# Fitting an antibody Fv to a VOC domain-containing protein

A glutamate reaches from a loop of the target into the antibody's heavy chain, where hydrogen bonds gather around it. The target is a VOC domain-containing protein from Pseudomonadota, and the binder is an Fv. Every structure and change in binding described here is a computer prediction, with no measurement behind it.

Target sequence: MKIDYIEFSSPELAATKDFFAQAFGWTFNDYGPEYQELADAGVSGGIASGPLAPPLVILKTDDLEAALEKIRAAGAEITKTIFDFPGGRRFEFREPGGTEMAVWSER

Starting Fv: VH: QVQLQQPGTELVNPGASLKMSCKTSGYDFDYHGMHWVKQTPGQGLEWIGAIAASDGGTSYSQKFKGKATLTTDTSSSTAYMQLSSLTSEDSAVYYCARSGRGIMAYWGQGTSVTVSS VL: QIVLTQSPSSLAVSVGEKVTLSCKSSQSLEFPRFGVGFLAWYQQKSGRSPKLLLHWYNTRASGVPDRFTGSGSGTDFTLTISSVKAEDLAVYYCQQHANSEFTFGGGTKLEIK

Predicted structure:
Amino acid sequence: MKIDYIEFSSPELAATKDFFAQAFGWTFNDYGPEYQELADAGVSGGIASGPLAPPLVILKTDDLEAALEKIRAAGAEITKTIFDFPGGRRFEFREPGGTEMAVWSER
Amino acid sequence: QVQLQQPGTELVNPGASLKMSCKTSGYDFDYHGMHWVKQTPGQGLEWIGAIAASDGGTSYSQKFKGKATLTTDTSSSTAYMQLSSLTSEDSAVYYCARSGRGIMAYWGQGTSVTVSS
Amino acid sequence: QIVLTQSPSSLAVSVGEKVTLSCKSSQSLEFPRFGVGFLAWYQQKSGRSPKLLLHWYNTRASGVPDRFTGSGSGTDFTLTISSVKAEDLAVYYCQQHANSEFTFGGGTKLEIK
Repeated sequence: MKIDYIEFSSPELAATKDFFAQAFGWTFNDYGPEYQELADAGVSGGIASGPLAPPLVILKTDDLEAALEKIRAAGAEITKTIFDFPGGRRFEFREPGGTEMAVWSER
Repeated sequence: QVQLQQPGTELVNPGASLKMSCKTSGYDFDYHGMHWVKQTPGQGLEWIGAIAASDGGTSYSQKFKGKATLTTDTSSSTAYMQLSSLTSEDSAVYYCARSGRGIMAYWGQGTSVTVSS
Repeated sequence: QIVLTQSPSSLAVSVGEKVTLSCKSSQSLEFPRFGVGFLAWYQQKSGRSPKLLLHWYNTRASGVPDRFTGSGSGTDFTLTISSVKAEDLAVYYCQQHANSEFTFGGGTKLEIK
């Protein structure tokens, strides 16, 4: 499992987007005032409008059920069980040190 | 628990402007978007635009650029839409809808706008 | 921008029948990786506000009965009601969020015989 996607949460989405574009030359797919998807940043990612929070690191796997059990067995708390979305399936967890993360798989 | 409260009716003169409200409660206003939707009989639902309460960022349908202006007042947890240069074609029901990442799960009951001749 | 064409414009069915409603997009809707609503279905009963039925094309909103299911990909999406009830009398709208300018379909009116 490797890092596949990074999601930022920003209470000032336009300012965050503008800073990333100006400072780093990143480009974006525009989904309106609540979400911007990173288009050219070296890693896939997005900026969600929301409270200031640590970036969400999202891992990719070919077997989501196996990954969930492996992560739970390693001592993580499953904070959101497997749910569907158009691109595949995903769950969320908190590792024993307190970092919140997600894992996803294709359909 | 989540409530979006809109005035029921507005009567306005042609050529005037109208600023209508969407007063919210039961959630953290700063962390959600607000969408506005027009409905005329026989034409269904038309998306007008969206505003993020956190930073005031907006997106508009091309049809409503210059017609509609979206604002928020975070101190009163209220979203506003102003319609300018009203004509009879603006007579419709206007909904506000709270979104999370573009999913409009909560809707106001609508404001019926009548532009008099 | 993106035009959604719903068909049929209206239909009448008996209670207990299966109904399939179509929503076609003028261009392929690319799936966002995460976090945005992409495609949704709404139910609107006469004199009431729209109600979210499905988001992410196939995910039921809270409280929506499992007789409502969604499917599709690319340009072609469907809403299926497996066994229609009298309370399902409504207009059904699809809506896309594949960019910053949302659009709705023209709606399908479902009538009960």

Numbering runs sequentially along each chain. H: and L: mark the binder's heavy and light chains, and unprefixed residues belong to the target.

That glutamate is Glu34, held at the start by H:His35, H:Ser99 and backbone groups of CDR-H1 and CDR-H3. CDR-H2 lies against Pro33 and the stretch from Pro11 to Ala14, while the light chain covers a ring-rich surface that includes Tyr5, Phe85, Pro86 and Trp104. Each design is made from, and compared with, the best so far, which we call the working design.

## Design 1: H:Ser99Glu

H:Ser99, in CDR-H3, hydrogen-bonds to Glu34. With glutamate in its place, the Fv is predicted to bind more weakly. The new side chain lies against Pro33 and Glu34, and H:His35 loses its bond to Glu34, although H:His32 gains one. Replacing a hydrogen-bond donor with a negative charge beside a carboxylate is the likely cost. The serine stays.

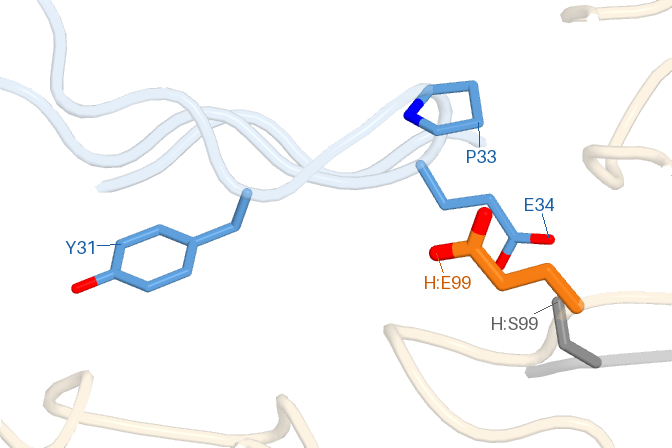
H:Ser99Glu beside Tyr31, Pro33 and Glu34, with the old side chain gray, the new one orange and target residues blue. In every panel, a dashed line is a polar contact in that particular model; only those that persist from model to model count as bonds in the text.

## Design 2: H:Gly102Arg/L:Arg33Glu

H:Gly102 offers its backbone to Glu34. L:Arg33, in CDR-L1, forms a salt bridge with Asp4, rests on Tyr5 and hydrogen-bonds to Ser44. Together the edits are predicted to diminish binding greatly, and both are dropped. The model cannot place this Fv reliably, so there are no new contacts to read. Glutamate may repel Asp4, or arginine may be hard to accommodate in CDR-H3.

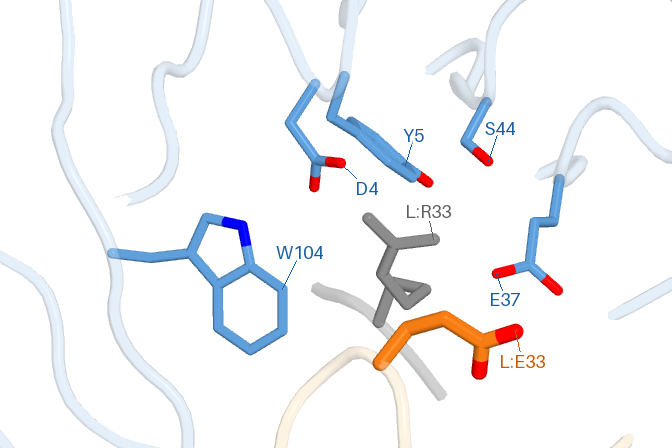
L:Arg33Glu, overlaid on the earlier pose, near Asp4, Tyr5 and Ser44.

## Design 3: H:Ser54Gly/H:Arg101Ile

H:Ser54, in CDR-H2, hydrogen-bonds to Ser49 and the Pro11 backbone. H:Arg101 pairs with Glu7, leans on Tyr35 and holds Glu34 through its backbone. This design is predicted to bind much more weakly and is set aside. Isoleucine keeps the Glu34 and Tyr35 contacts but not the salt bridge, and glycine only grazes Pro11 and Glu12. Light-chain bonds to the Asp30 and Tyr31 backbone also go. The lost polar contacts probably matter, though neither edit can be singled out.

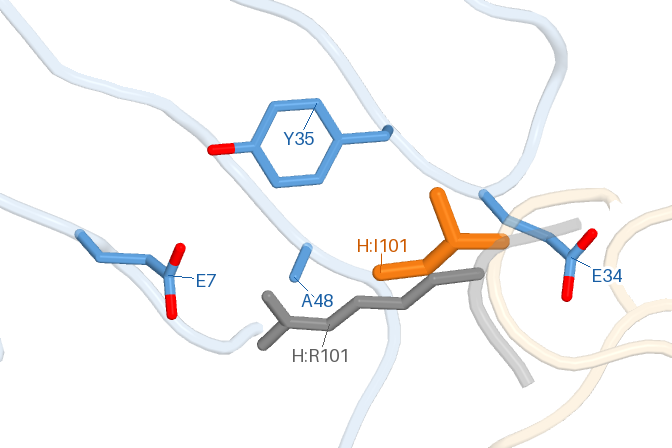
H:Arg101Ile with Glu7, Glu34, Tyr35 and Ala48.

## Design 4: H:Tyr31Lys

In CDR-H1, H:Tyr31 lies against Gly50 and Pro51. Lysine here is predicted to diminish binding sharply, so the tyrosine remains. No dependable arrangement of the complex emerges. A glycine-proline surface plausibly suits a broad, flat ring better than a flexible, charged chain.

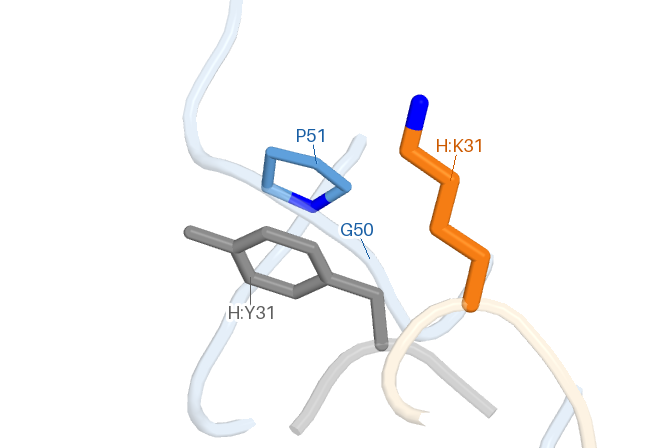
H:Tyr31Lys next to Gly50 and Pro51.

## Design 5: L:Ser100Asn

L:Ser100, in CDR-L3, sits against Asp30, their backbones joined by a hydrogen bond. The asparagine variant is predicted to bind far more weakly and is discarded. Its position on the target is uncertain, leaving no contacts to explain the loss. Perhaps so close a backbone approach leaves little room for a larger side chain.

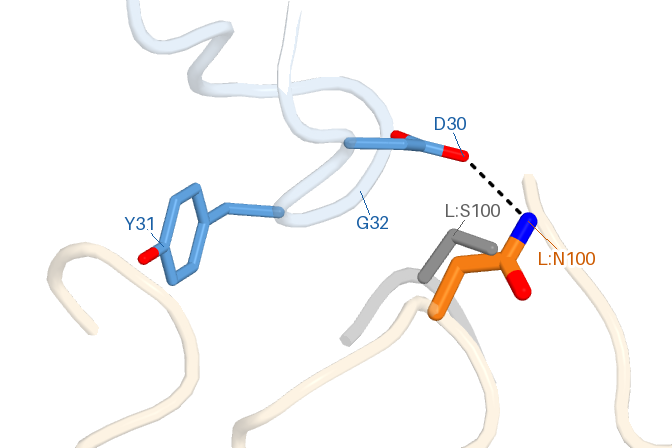
L:Ser100Asn alongside Asp30, Tyr31 and Gly32.

## Design 6: H:Arg101Leu/L:Arg33His

Each arginine makes a salt bridge, H:Arg101 with Glu7 and L:Arg33 with Asp4, and they rest on Tyr35 and Tyr5 respectively. Replacing them is predicted to boost binding, and this becomes the working design.

Leucine preserves the backbone bond to Glu34 and the contact with Tyr35. Histidine nestles against Asp4, Tyr5 and Ser44, hydrogen-bonding to Ser44 and to both the side chain and backbone of Asp4. Nearby, L:Phe31 trades Pro86 for Tyr31, Tyr35 and Glu37. A compact polar ring may fit better than a long cation, but the edits share the credit. Evidently neither salt bridge is indispensable in the model.

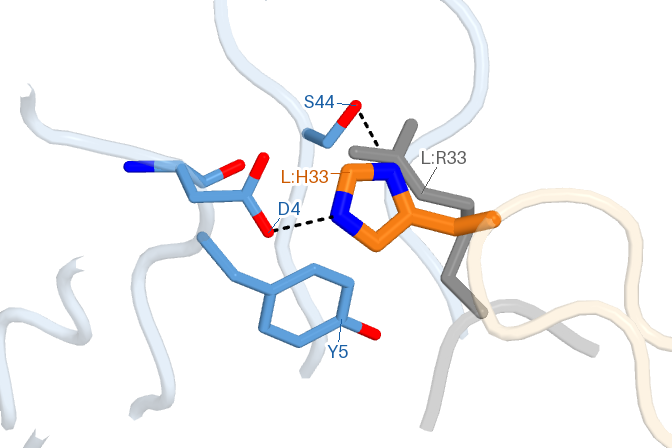
L:Arg33His among Asp4, Tyr5 and Ser44, with the earlier binder overlaid on the new pose.

## Design 7: L:His33Gln/L:Phe102Tyr

L:His33 engages Asp4, Tyr5 and Ser44, whereas L:Phe102, in CDR-L3, only brushes Tyr31. Predicted binding falls steeply, and the working design stands. The modelled complex is too uncertain to inspect. Glutamine may lack the histidine ring's packing, or the added hydroxyl may disturb CDR-L3.

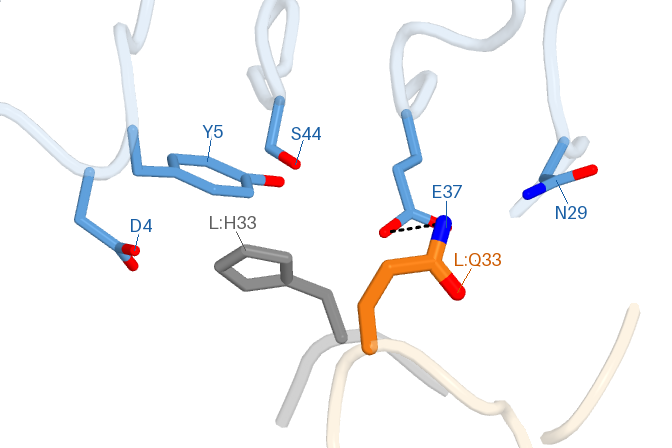
L:His33Gln with Asp4, Tyr5, Asn29, Glu37 and Ser44.

## Design 8: H:Ala52Val

H:Ala52, in CDR-H2, touches Pro33. With valine, the Fv is predicted to bind more tightly, and the edit is carried forward. Valine reaches Glu34 as well as Pro33, while H:Tyr31 extends its contacts to Pro11 and Ser49. The extra methyl groups probably fill spare room against the target loop, outweighing losses that include the H:His35 bond to Glu34.

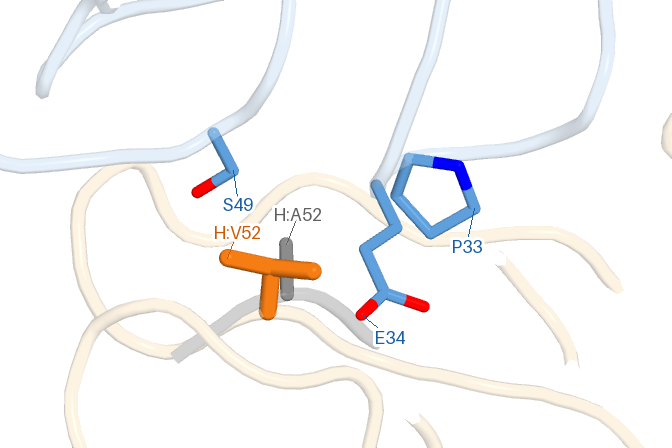
H:Ala52Val beside Pro33, Glu34 and Ser49.

## Design 9: H:His32Asn/L:His33Arg

H:His32, in CDR-H1, scarcely meets Glu34, and L:His33 hydrogen-bonds to Asp4 and Ser44. The pair of edits is predicted to diminish binding, so both histidines stay. Asparagine is just as marginal at Glu34, while arginine recovers its Asp4 salt bridge and still bonds to Ser44. These contacts offer no clear explanation, though the result fits a preference for histidine in the light-chain position.

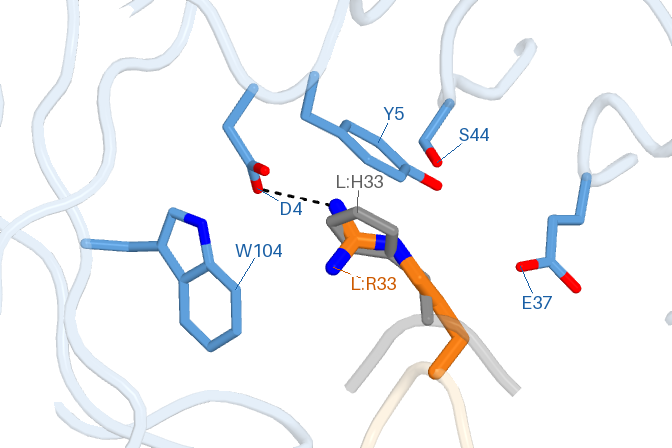
L:His33Arg near Asp4, Tyr5, Ser44 and Trp104.

## Design 10: H:Val52Ile/L:His33Lys

H:Val52 covers Pro33 and Glu34, and L:His33 sits among Asp4, Tyr5 and Ser44. This design is predicted to bind more weakly and is not kept. Isoleucine adds a contact with Ser49. Lysine forms a salt bridge with Asp4 but lacks the hydrogen bond to Ser44. That missing bond, or crowding by isoleucine, could be responsible.

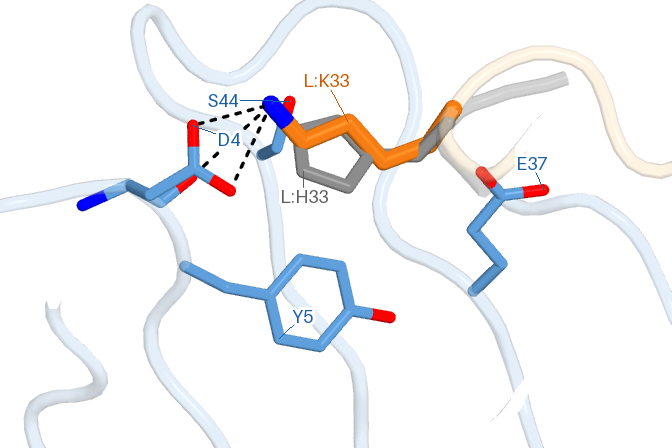
L:His33Lys with Asp4, Tyr5, Glu37 and Ser44.

## Design 11: H:Tyr31Ser/L:Phe102His

H:Tyr31 now spans Pro11, Ser49, Gly50 and Pro51, while L:Phe102 is at the fringe of the target's Tyr31. The edits are predicted to diminish binding greatly, and neither is retained. Serine only skims Ser49 and Pro51, histidine stays peripheral, and L:Ser100 loses its backbone bond to Asp30. Removing the tyrosine ring is the likelier cause, given design 4, although the light-chain edit may contribute.

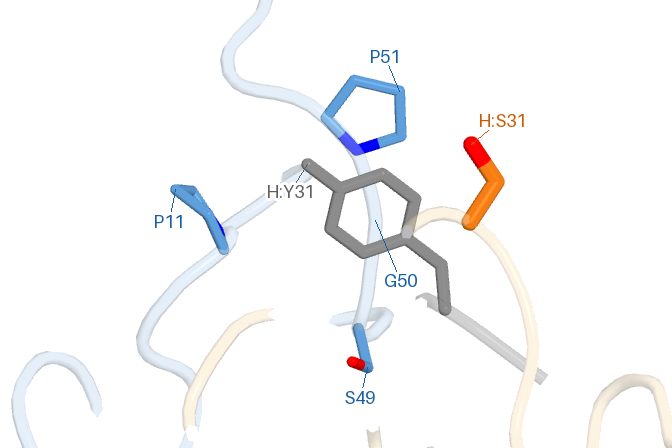
H:Tyr31Ser facing Pro11, Ser49, Gly50 and Pro51.

## Design 12: H:Gly33Arg/L:Phe38Lys

In the working design, H:Gly33 of CDR-H1 makes glancing contact with Glu34, and L:Phe38 of CDR-L1 rests on Tyr31. Much weaker binding is predicted, so both original residues remain. The model finds no convincing placement. Arginine might complement Glu34 in charge yet have no room where glycine sat, and lysine would sacrifice aromatic packing.

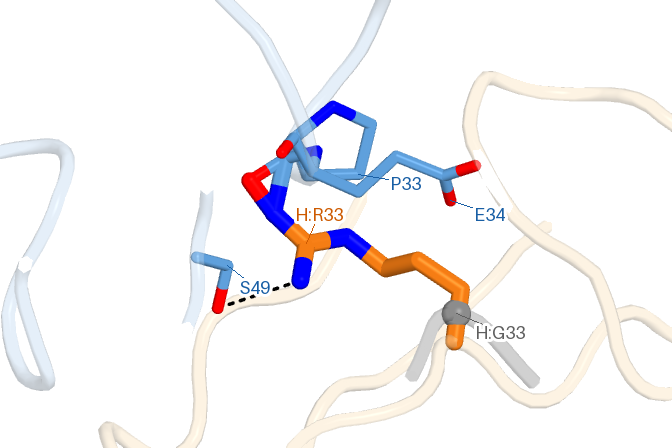
H:Gly33Arg near Pro33, Glu34 and Ser49.

## Design 13: H:Tyr31Met/H:Gly57Asp

H:Tyr31 covers Pro11 and Ser49 through Pro51, while H:Gly57, in CDR-H2, hardly reaches Pro33. The variant is predicted to bind far more weakly and is dropped. Methionine retains only Gly50 and Pro51, aspartate just grazes Ala14, and H:Val52 loses touch with Glu34. Hydrophobicity alone may not replace the ring, though aspartate could also strain the loop or be unwelcome near this acidic surface.

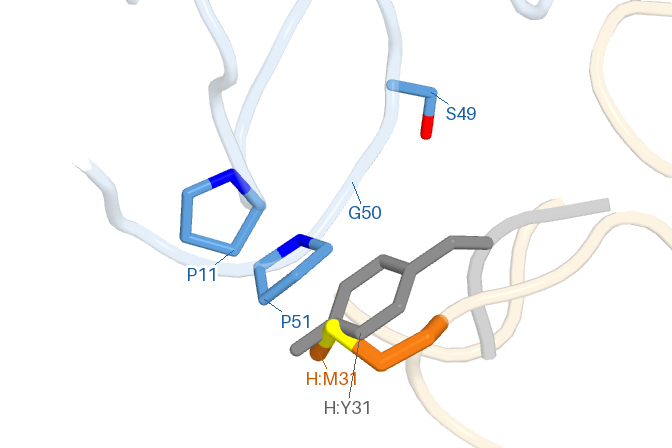
H:Tyr31Met with Pro11, Ser49, Gly50 and Pro51.

## Design 14: H:Gly102Leu/L:Pro32Lys

H:Gly102 bonds to Glu34 through its backbone, and L:Pro32, in CDR-L1, now has no consistent target contact. This Fv is predicted to bind more tightly and becomes the working design. Leucine gives up the backbone bond but settles against Tyr31, Glu34 and Tyr35, as H:Leu101 releases Tyr35. The lysine finds no lasting partner. Nonpolar packing against the tyrosines is the likeliest gain, although replacing proline could help indirectly by altering its loop.

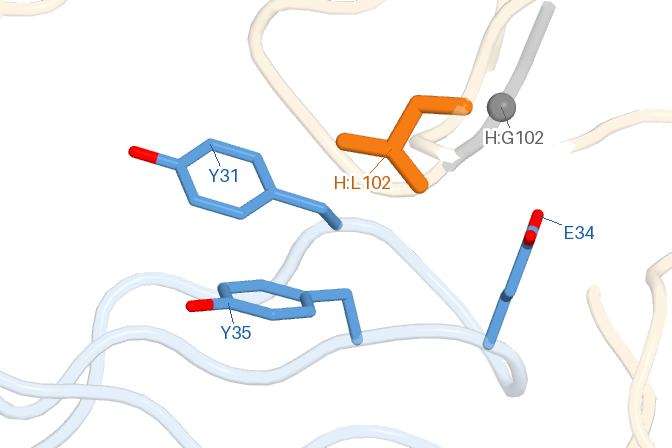
H:Gly102Leu beside Tyr31, Glu34 and Tyr35.

## Design 15: L:Phe34Val/L:Trp56Phe

L:Phe34, in CDR-L1, sits among Tyr5, Phe85, Pro86 and Trp104, and L:Trp56, in CDR-L2, lies on Pro86. Shrinking both is predicted to diminish binding sharply, and the edits are rejected. Valine reaches only Gly87 and Trp104, and neighbouring L:His33 loses part of its hold on Asp4. L:Phe56 still meets Pro86 and adds Phe85, so the vacated aromatic cluster seems the more probable cause.

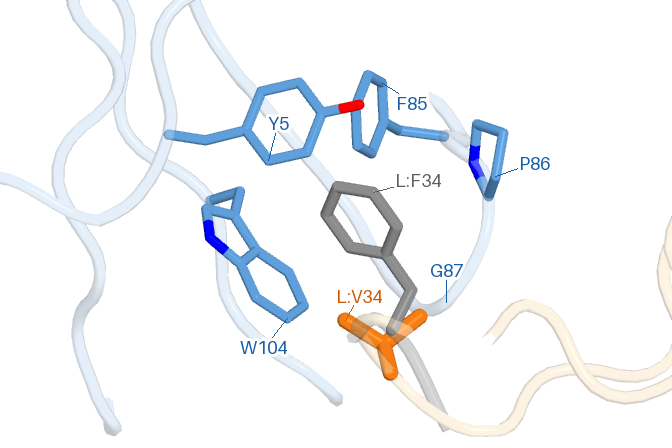
L:Phe34Val among Tyr5, Phe85, Pro86, Gly87 and Trp104.

## What this target wants

Design 14 is the best overall and is predicted to bind far more tightly than the start, with a confidently modelled interface. It carries H:Ala52Val/H:Arg101Leu/H:Gly102Leu/L:Pro32Lys/L:Arg33His.

Final Fv: VH: QVQLQQPGTELVNPGASLKMSCKTSGYDFDYHGMHWVKQTPGQGLEWIGAIVASDGGTSYSQKFKGKATLTTDTSSSTAYMQLSSLTSEDSAVYYCARSGLLIMAYWGQGTSVTVSS VL: QIVLTQSPSSLAVSVGEKVTLSCKSSQSLEFKHFGVGFLAWYQQKSGRSPKLLLHWYNTRASGVPDRFTGSGSGTDFTLTISSVKAEDLAVYYCQQHANSEFTFGGGTKLEIK

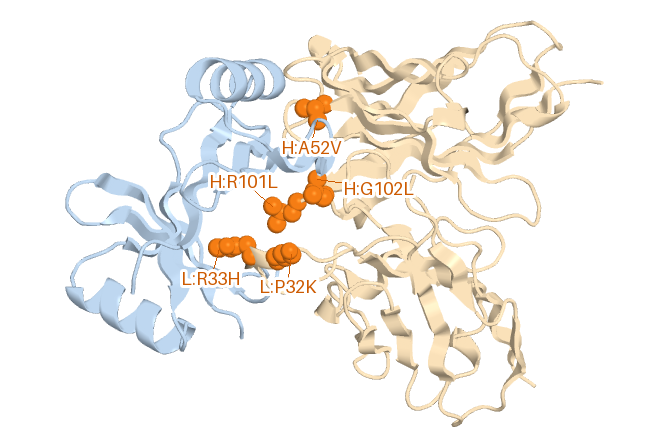
The final complex, with the target pale blue, the binder pale orange and side chains that differ from the start as orange spheres.

Around Glu34, the predictions favor neutral hydrogen-bond donors, namely H:Ser99 and the H:Leu101 backbone, flanked by aliphatic packing from H:Val52 and H:Leu102. They favor aromatic rings at H:Tyr31, against the target's prolines, and at L:Phe34, in the cluster around Trp104. Compact polar residues suit the other anchors: L:His33 at Asp4 and Ser44, H:Ser54 at Pro11 and Ser49, and L:Ser100 at Asp30. The evidence is cleanest for H:Tyr31, H:Val52, H:Ser99 and L:Ser100, since the rest comes from paired edits.

The predictions argue against placing an acid beside Glu34, removing those aromatic rings or enlarging L:Ser100. Nor do they reward adding cations simply because the site is acidic: close packing and well-placed hydrogen bonds appear to count for more here than salt bridges.